# Substitutions in a nanobody against a lumazine-binding protein

The target was a lumazine-binding protein from Aspergillaceae, or possibly one domain of it: MRNPTCPQDIKPTRTADFHEILAVAKLYTDAVRTSNPECIHKSFHKDATMCGHIGPDFANGPVTDLLEIMKEKGPEPSLISHLHILSTTPTTAIVEVDAEVDTVGFRDHLCMAKVDGRWQVMTKLYHLYEKKRA

The starting nanobody, numbered sequentially rather than by an antibody scheme: EVQLVESGGGLVQAGGSLRLSCAASGFLFRLSRMGWYRQAPGKQRVVVASIYLRGSTDYPDSVKGRFTISRDNAKNTVYLQMNSLKPEDTAVYYCAKSIIGLVPTIHWGQGTQVTVSS

All structures and binding outcomes here were computed predictions, and none was measured in an experiment.

## 1. R33T/L102F

Binder Arg33, in CDR1, formed salt bridges with target Asp57 and Glu130 and a hydrogen bond to the backbone of target Ile54. Leu102, in CDR3, lay against target Glu76, Val101, Gly105 and Phe106.

With R33T/L102F, predicted affinity fell, and the starting nanobody remained the working design. The mutant could not be placed reliably on the target. Threonine cannot form salt bridges, but either substitution could have been responsible.

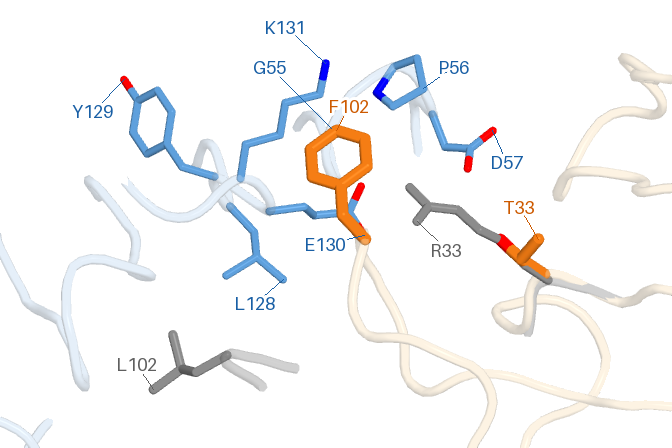
R33T/L102F laid onto the earlier pose, with old side chains gray, new ones orange and target residues, including Asp57 and Glu130, blue. These views use one predicted model apiece and draw its polar contacts as dashes; the text follows the consensus of the predictions, so the two can differ.

## 2. R30Y/Y52W

Arg30 in CDR1 paired with the charge of target Asp65, while Tyr52 in CDR2 rested on target Asp57.

R30Y/Y52W scored about level with the working design and was not kept. Tyr30 hydrogen-bonded to Asp65, and Trp52 covered target Ile54, Gly55 and Pro56. The nanobody shifted and its Arg33 lost its polar contacts, a loss that the new contacts may have offset.

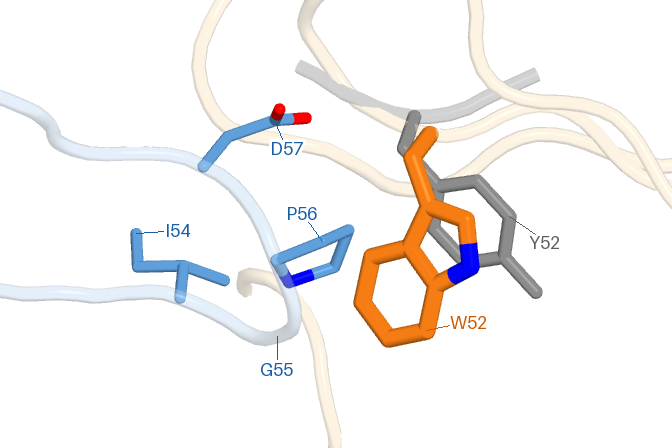
Y52W beside target Ile54, Gly55, Pro56 and Asp57.

## 3. R33I/L102P

This mutant replaced the salt-bridging Arg33 with isoleucine and put proline in place of Leu102, which sat against target Val101 and Phe106.

Predicted affinity was essentially unchanged, and the working design stood. Ile33 met target Ile54, while Pro102 only grazed the target. Nonpolar packing, including new contacts from binder Tyr52 to target Gly55 and Pro56, perhaps compensated for the missing salt bridges.

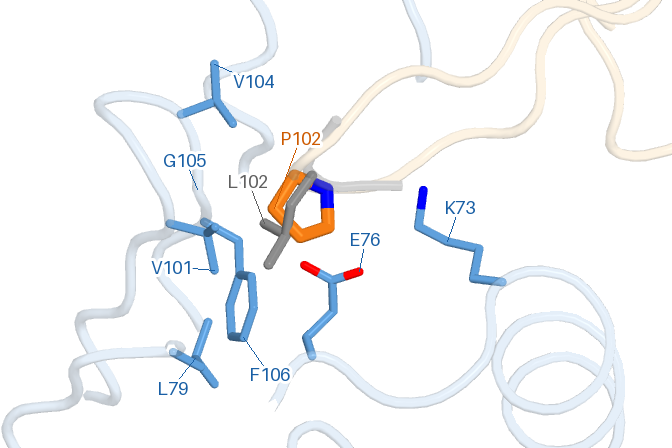
L102P near target Lys73, Val101, Val104 and Gly105.

## 4. L28T

Leu28 in CDR1 leaned on Asp65 in a target helix, and L28T made it smaller and polar.

Predicted affinity rose, and this mutant became the working design. Thr28 itself just brushed target Glu68, but binder Ile99 and Ile100 now reached target Ile69, and Tyr52 reached target Pro56. Removing leucine from an acidic surface may have let CDR3 settle closer to the helix.

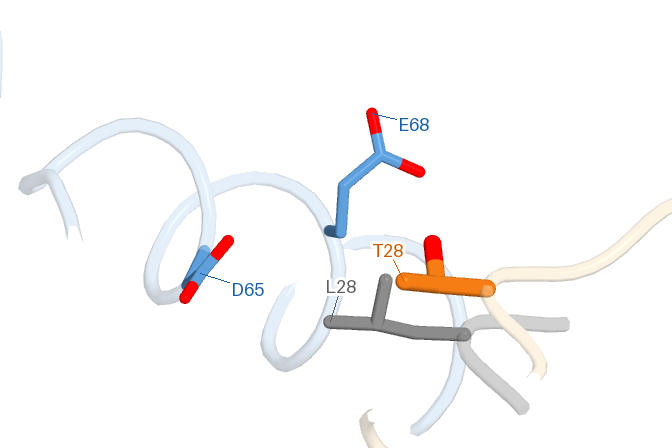
L28T with target Asp65 and Glu68.

## 5. R54G/S56T

Both substitutions lay in CDR2, where Arg54 touched target Phe58 and Ser56 had no consistent partner.

The modelled interaction stayed about as strong, so neither was adopted. Gly54 skimmed target Asp57, and Thr56 found no steady contact. The arginine's packing apparently contributed little.

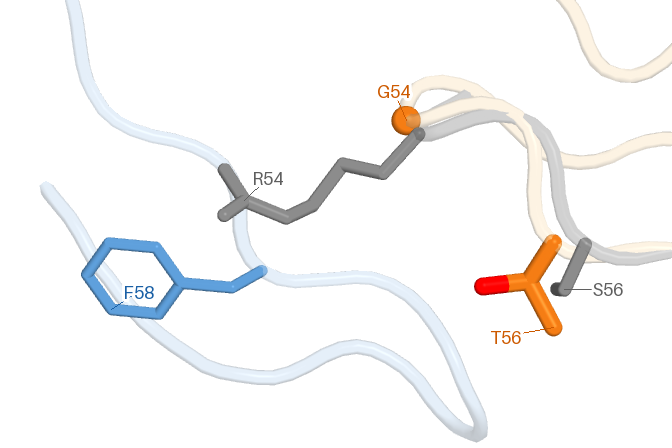
R54G/S56T near target Phe58.

## 6. L102F/P104Y

This pair put two aromatic rings into CDR3. Leu102 had packed against target Val101, Val104 and Gly105, its backbone bonding to target Lys73, which binder Pro104 lightly touched.

Predicted affinity was far lower, and the pair was dropped. Phe102 rested only on Lys73, Tyr104 had no lasting contact, and binder Val103 lost its backbone bond to Lys73. The loop seemed to sit less well, though this mutant alone could not show which ring was responsible.

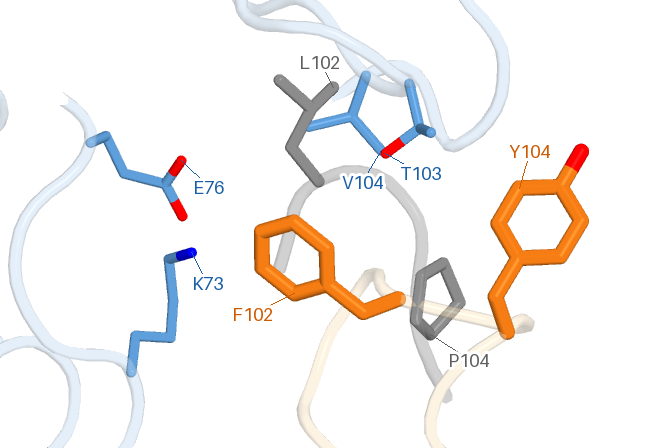
L102F/P104Y near target Lys73, Glu76 and Val104, with the old binder laid onto the new pose.

## 7. I99Y

Ile99 in CDR3 sat against Ile69, Glu72 and Lys73 of the target helix. I99Y exchanged its compact branch for a ring.

The mutant scored far below the working design. Tyr99 retained Glu72 and Lys73, but both it and binder Ile100 lost Ile69, and Arg33 lost its bridge to target Asp57. The ring was probably a poor steric match for the helix.

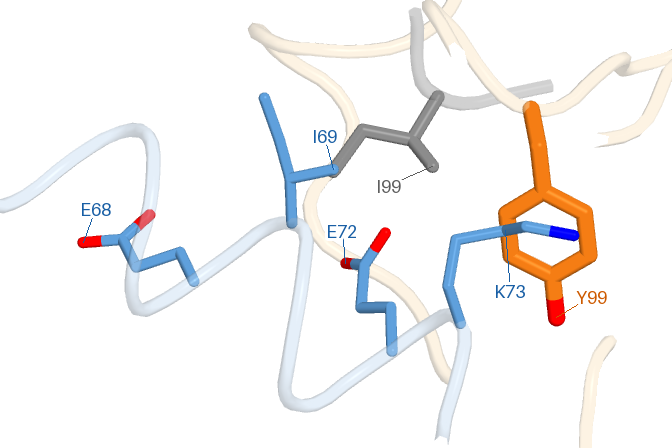
I99Y with target Glu68, Ile69, Glu72 and Lys73.

## 8. P104Y

Here P104Y came alone, replacing the CDR3 proline that brushed target Lys73.

Predicted affinity fell steeply, so proline stayed. Tyr104 scarcely reached target Val104 and Glu130, while binder Leu102 lost target Val101 and Gly105. Proline restricts the backbone and may have held its neighbours in place. This substitution could by itself account for the decline in mutant 6.

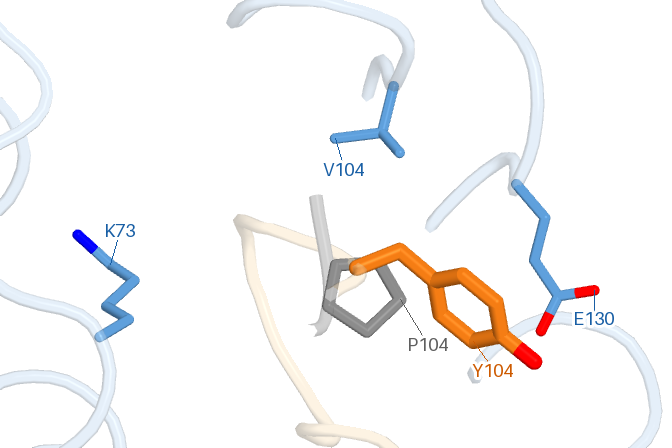
P104Y near target Lys73, Val104 and Glu130.

## 9. L53N

Leu53 in CDR2 packed against Asp57 on a target strand and also made a backbone hydrogen bond to it. L53N introduced a polar side chain of similar size.

The modelled interaction became much weaker, and leucine was retained. No dependable pose emerged, so a loss of nonpolar packing was only a possible explanation.

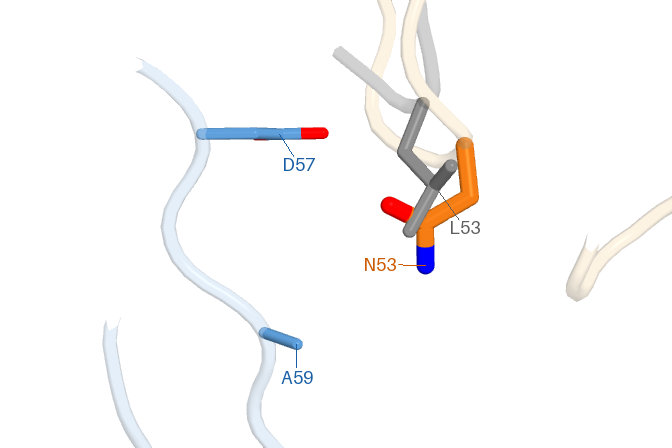
L53N beside target Asp57 and Ala59.

## 10. S32N/L102F

Ser32 in CDR1 had no steady contact, whereas Leu102 in CDR3 lay on target Val101, Val104 and Gly105.

S32N/L102F scored above the working design and replaced it. Asn32 also lacked a partner, but Phe102 reached target Glu76, Val101, Val104, Phe106 and Leu128. New backbone hydrogen bonds joined binder Thr28 to target Glu68 and binder Ile99 to target Lys73. The ring plausibly filled this largely hydrophobic patch better, although Asn32 may have helped indirectly, and L102F had fared badly with other partners.

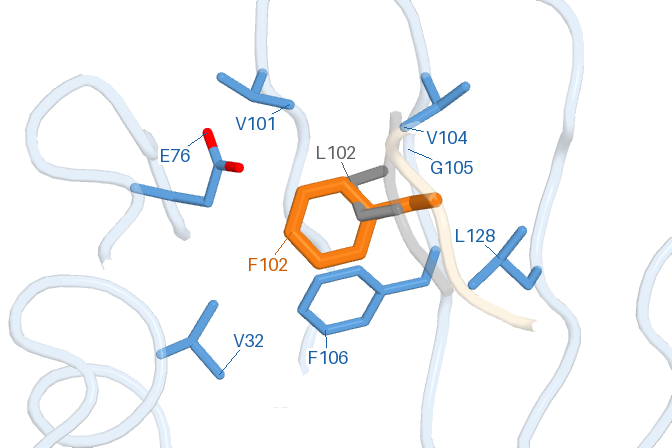
L102F among target Val101, Val104, Phe106 and Leu128.

## 11. R54G/V103W

R54G removed the CDR2 side chain resting on target Phe58. V103W enlarged a CDR3 residue whose contact was a backbone hydrogen bond to target Lys73.

The modelled interaction got stronger, and both substitutions were carried forward. Trp103 kept that bond, hydrogen-bonded to target Glu76 and packed against Glu76 and Val101. Binder Thr105 also gained a hydrogen bond to Lys73. Tryptophan, with its broad face and NH donor, was the likelier contributor, though it was not tested alone and Gly54 made only glancing contact.

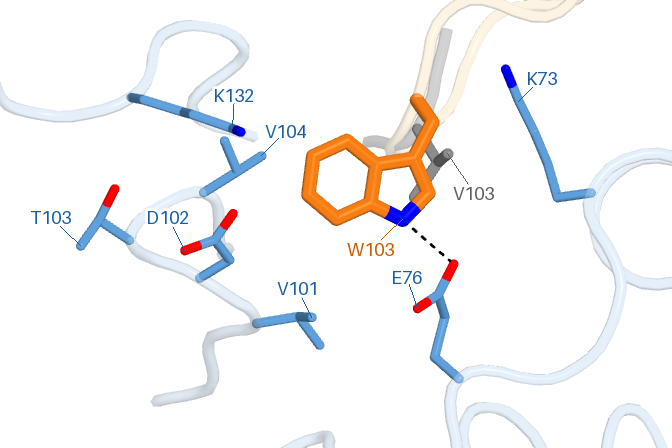
V103W with target Lys73, Glu76 and Val101.

## 12. R33K/G54Y

R33K kept the charge of the arginine that bridged target Asp57 and Glu130. G54Y added a ring where binder Gly54 hardly touched Asp57.

Predicted affinity was lower, and the pair was set aside. Tyr54 spread over target Asp57, Phe58 and Ala59 and bonded to the backbone of target Asn60, but Lys33 had no steady partner. Lysine, lacking arginine's forked group of donors, may have lost more than tyrosine gained.

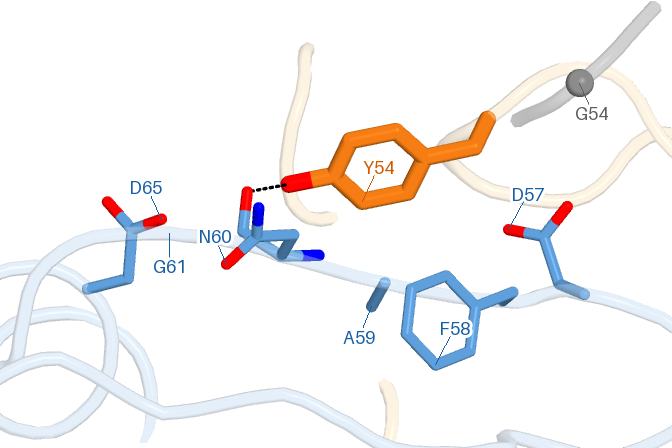
G54Y along target Asp57, Phe58, Ala59 and Asn60.

## 13. L31Y

Leu31 in CDR1 rested against target Asp65, and L31Y placed a longer, aromatic side chain there.

Predicted affinity dropped sharply, leaving the working design unchanged. The mutant's placement was too uncertain for contacts to explain this, although crowding was plausible.

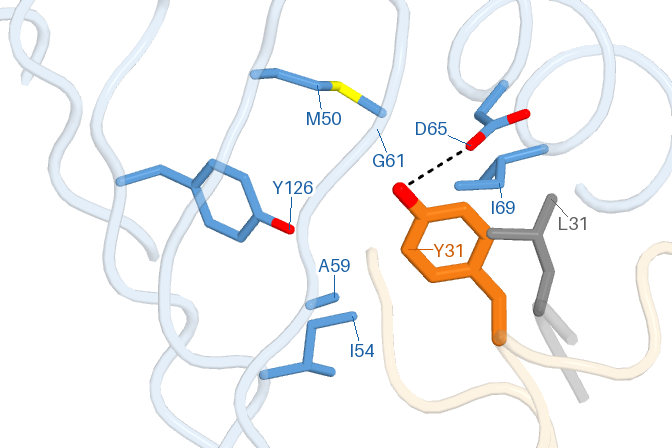
L31Y near target Ile54, Asp65 and Ile69.

## 14. L53I/W103G

L53I moved the branch point of the CDR2 side chain on target Asp57. W103G removed the CDR3 ring lying on target Glu76 and Val101.

This mutant scored below the working design and was discarded. Ile53 preserved the Asp57 contacts and added target Ala59, whereas Gly103 kept only the backbone bond to target Lys73. That pointed to the missing tryptophan without ruling out a cost from isoleucine.

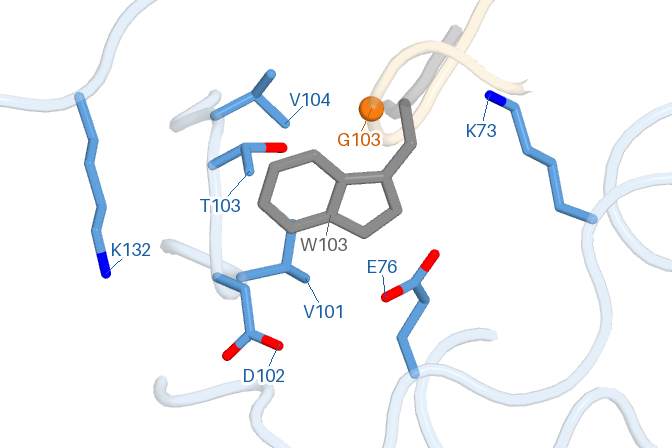
W103G with target Lys73, Glu76 and Val101.

## 15. T28Y/L53N

Thr28 in CDR1 hydrogen-bonded to target Glu68 through both backbone and side chain, and Leu53 in CDR2 held target Asp57.

T28Y/L53N had far lower predicted affinity and was not kept. Tyr28 merely leaned on Glu68, and Asn53 hardly reached Asp57 or Ala59. Hydrogen bonds vanished at both sites, but because L53N had been very costly alone, the share due to T28Y was unclear.

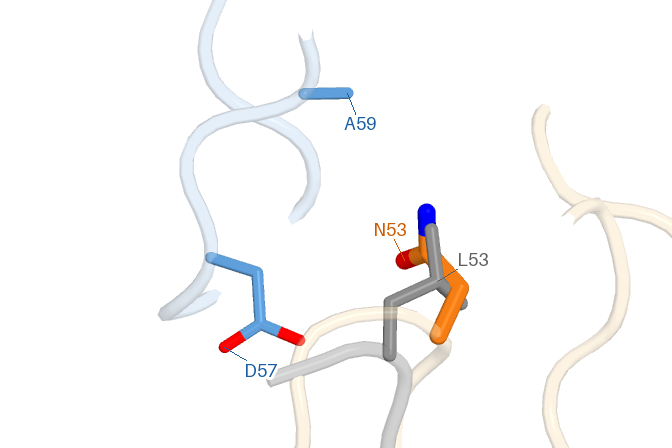
L53N near target Asp57 and Ala59.

## 16. S98L/I99L

In CDR3, Ser98 had no regular partner, while Ile99 spanned target Glu68, Ile69, Glu72 and Lys73. Both became leucine.

The modelled interaction weakened greatly, and the working design stood. Leu98 made no steady contact, and Leu99 only skimmed Glu72. As with I99Y, isoleucine's particular shape seemed to matter, though extra bulk at position 98 could also have disturbed the loop.

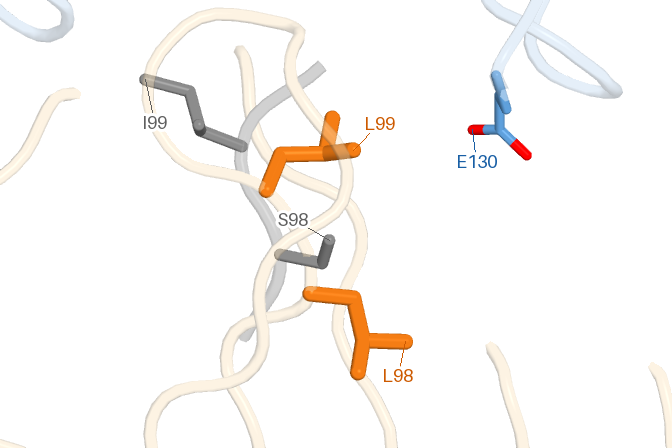
S98L/I99L with target Glu130, the old binder laid onto the new pose.

## 17. F27W/L53F

This mutant enlarged Phe27 in CDR1, which grazed target Glu68, and Leu53 in CDR2, which sat on target Asp57.

It scored far below the working design. Trp27 brushed target Glu72, and Phe53 covered target Ile54, Asp57, Phe58 and Ala59 but lacked the backbone bond. Binder Thr28 and Arg33 lost hydrogen bonds too, suggesting that broader packing came at the expense of polar fit.

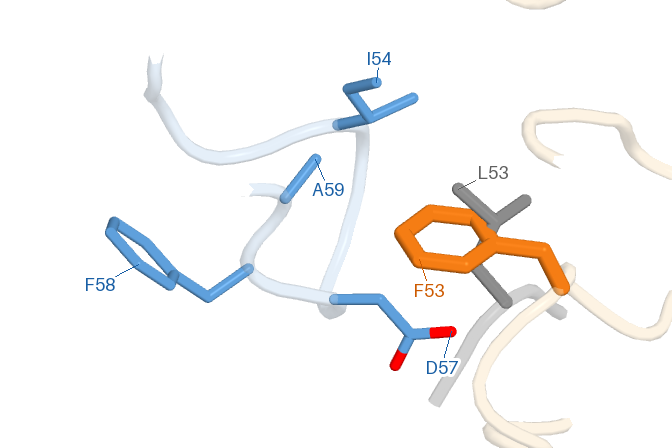
L53F with target Ile54, Asp57, Phe58 and Ala59.

## 18. K97Y/T105E

Lys97 formed a salt bridge with target Glu72, and Thr105 hydrogen-bonded to target Lys73. K97Y/T105E made CDR3 more negative at both positions.

Predicted affinity fell a long way, and neither substitution was kept. Both new residues lacked steady contacts, the pose moved, and binder Ile99 lost target Glu68 and Ile69. The charge change probably suited this acidic helix poorly.

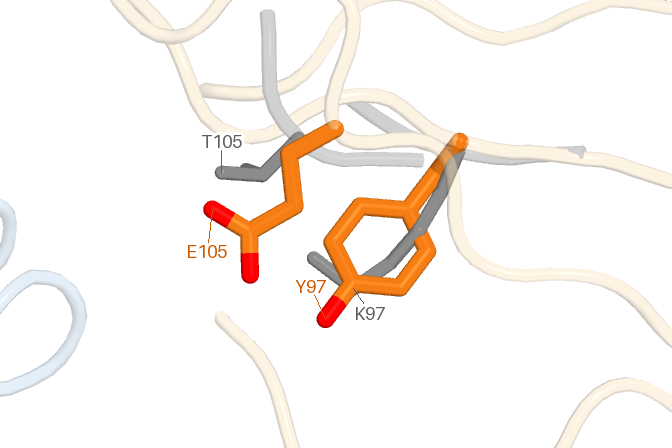
K97Y/T105E with the old binder laid onto the new pose and no target residue near enough to draw.

## What the predictions favored

The best design was mutant 11, carrying L28T/S32N/R54G/L102F/V103W. Its interface was confidently modelled, and its predicted affinity was far higher than that of the starting nanobody.

Final sequence: EVQLVESGGGLVQAGGSLRLSCAASGFTFRLNRMGWYRQAPGKQRVVVASIYLGGSTDYPDSVKGRFTISRDNAKNTVYLQMNSLKPEDTAVYYCAKSIIGFWPTIHWGQGTQVTVSS

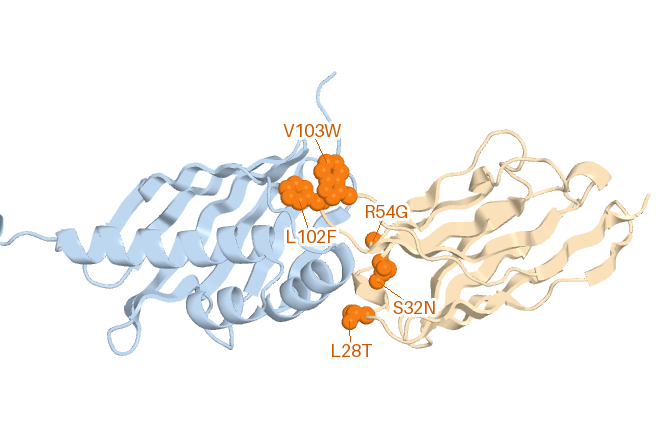
The final complex, with the target pale blue, the binder pale orange and side chains that differ from the start as orange spheres.

Along the target helix, the predictions favored polar partners for the acidic residues: binder Arg30 for Asp65, Thr28 for Glu68 and Lys97 for Glu72. Compact aliphatic side chains supplied the packing, with binder Leu31 on Asp65, and Ile99 and Ile100 on Ile69. Target Lys73 was held by binder Thr105 and the CDR3 backbone.

Aromatic rings were favored at binder positions 102 and 103, around target Val101, Phe106 and Glu76, with Pro104 retained beside them. At target Asp57, the preferred arrangement was binder Tyr52, an aliphatic Leu53 with its backbone bond, and Arg33, whose salt bridges seemed replaceable in some combinations. Binder position 54 needed no side chain.

The predictions argued against tyrosine at binder positions 31, 99 and 104 and asparagine at 53. With less certainty, since the substitutions came in pairs, they also argued against phenylalanine at 53, leucine at 99, removing Trp103 and making CDR3 more negative.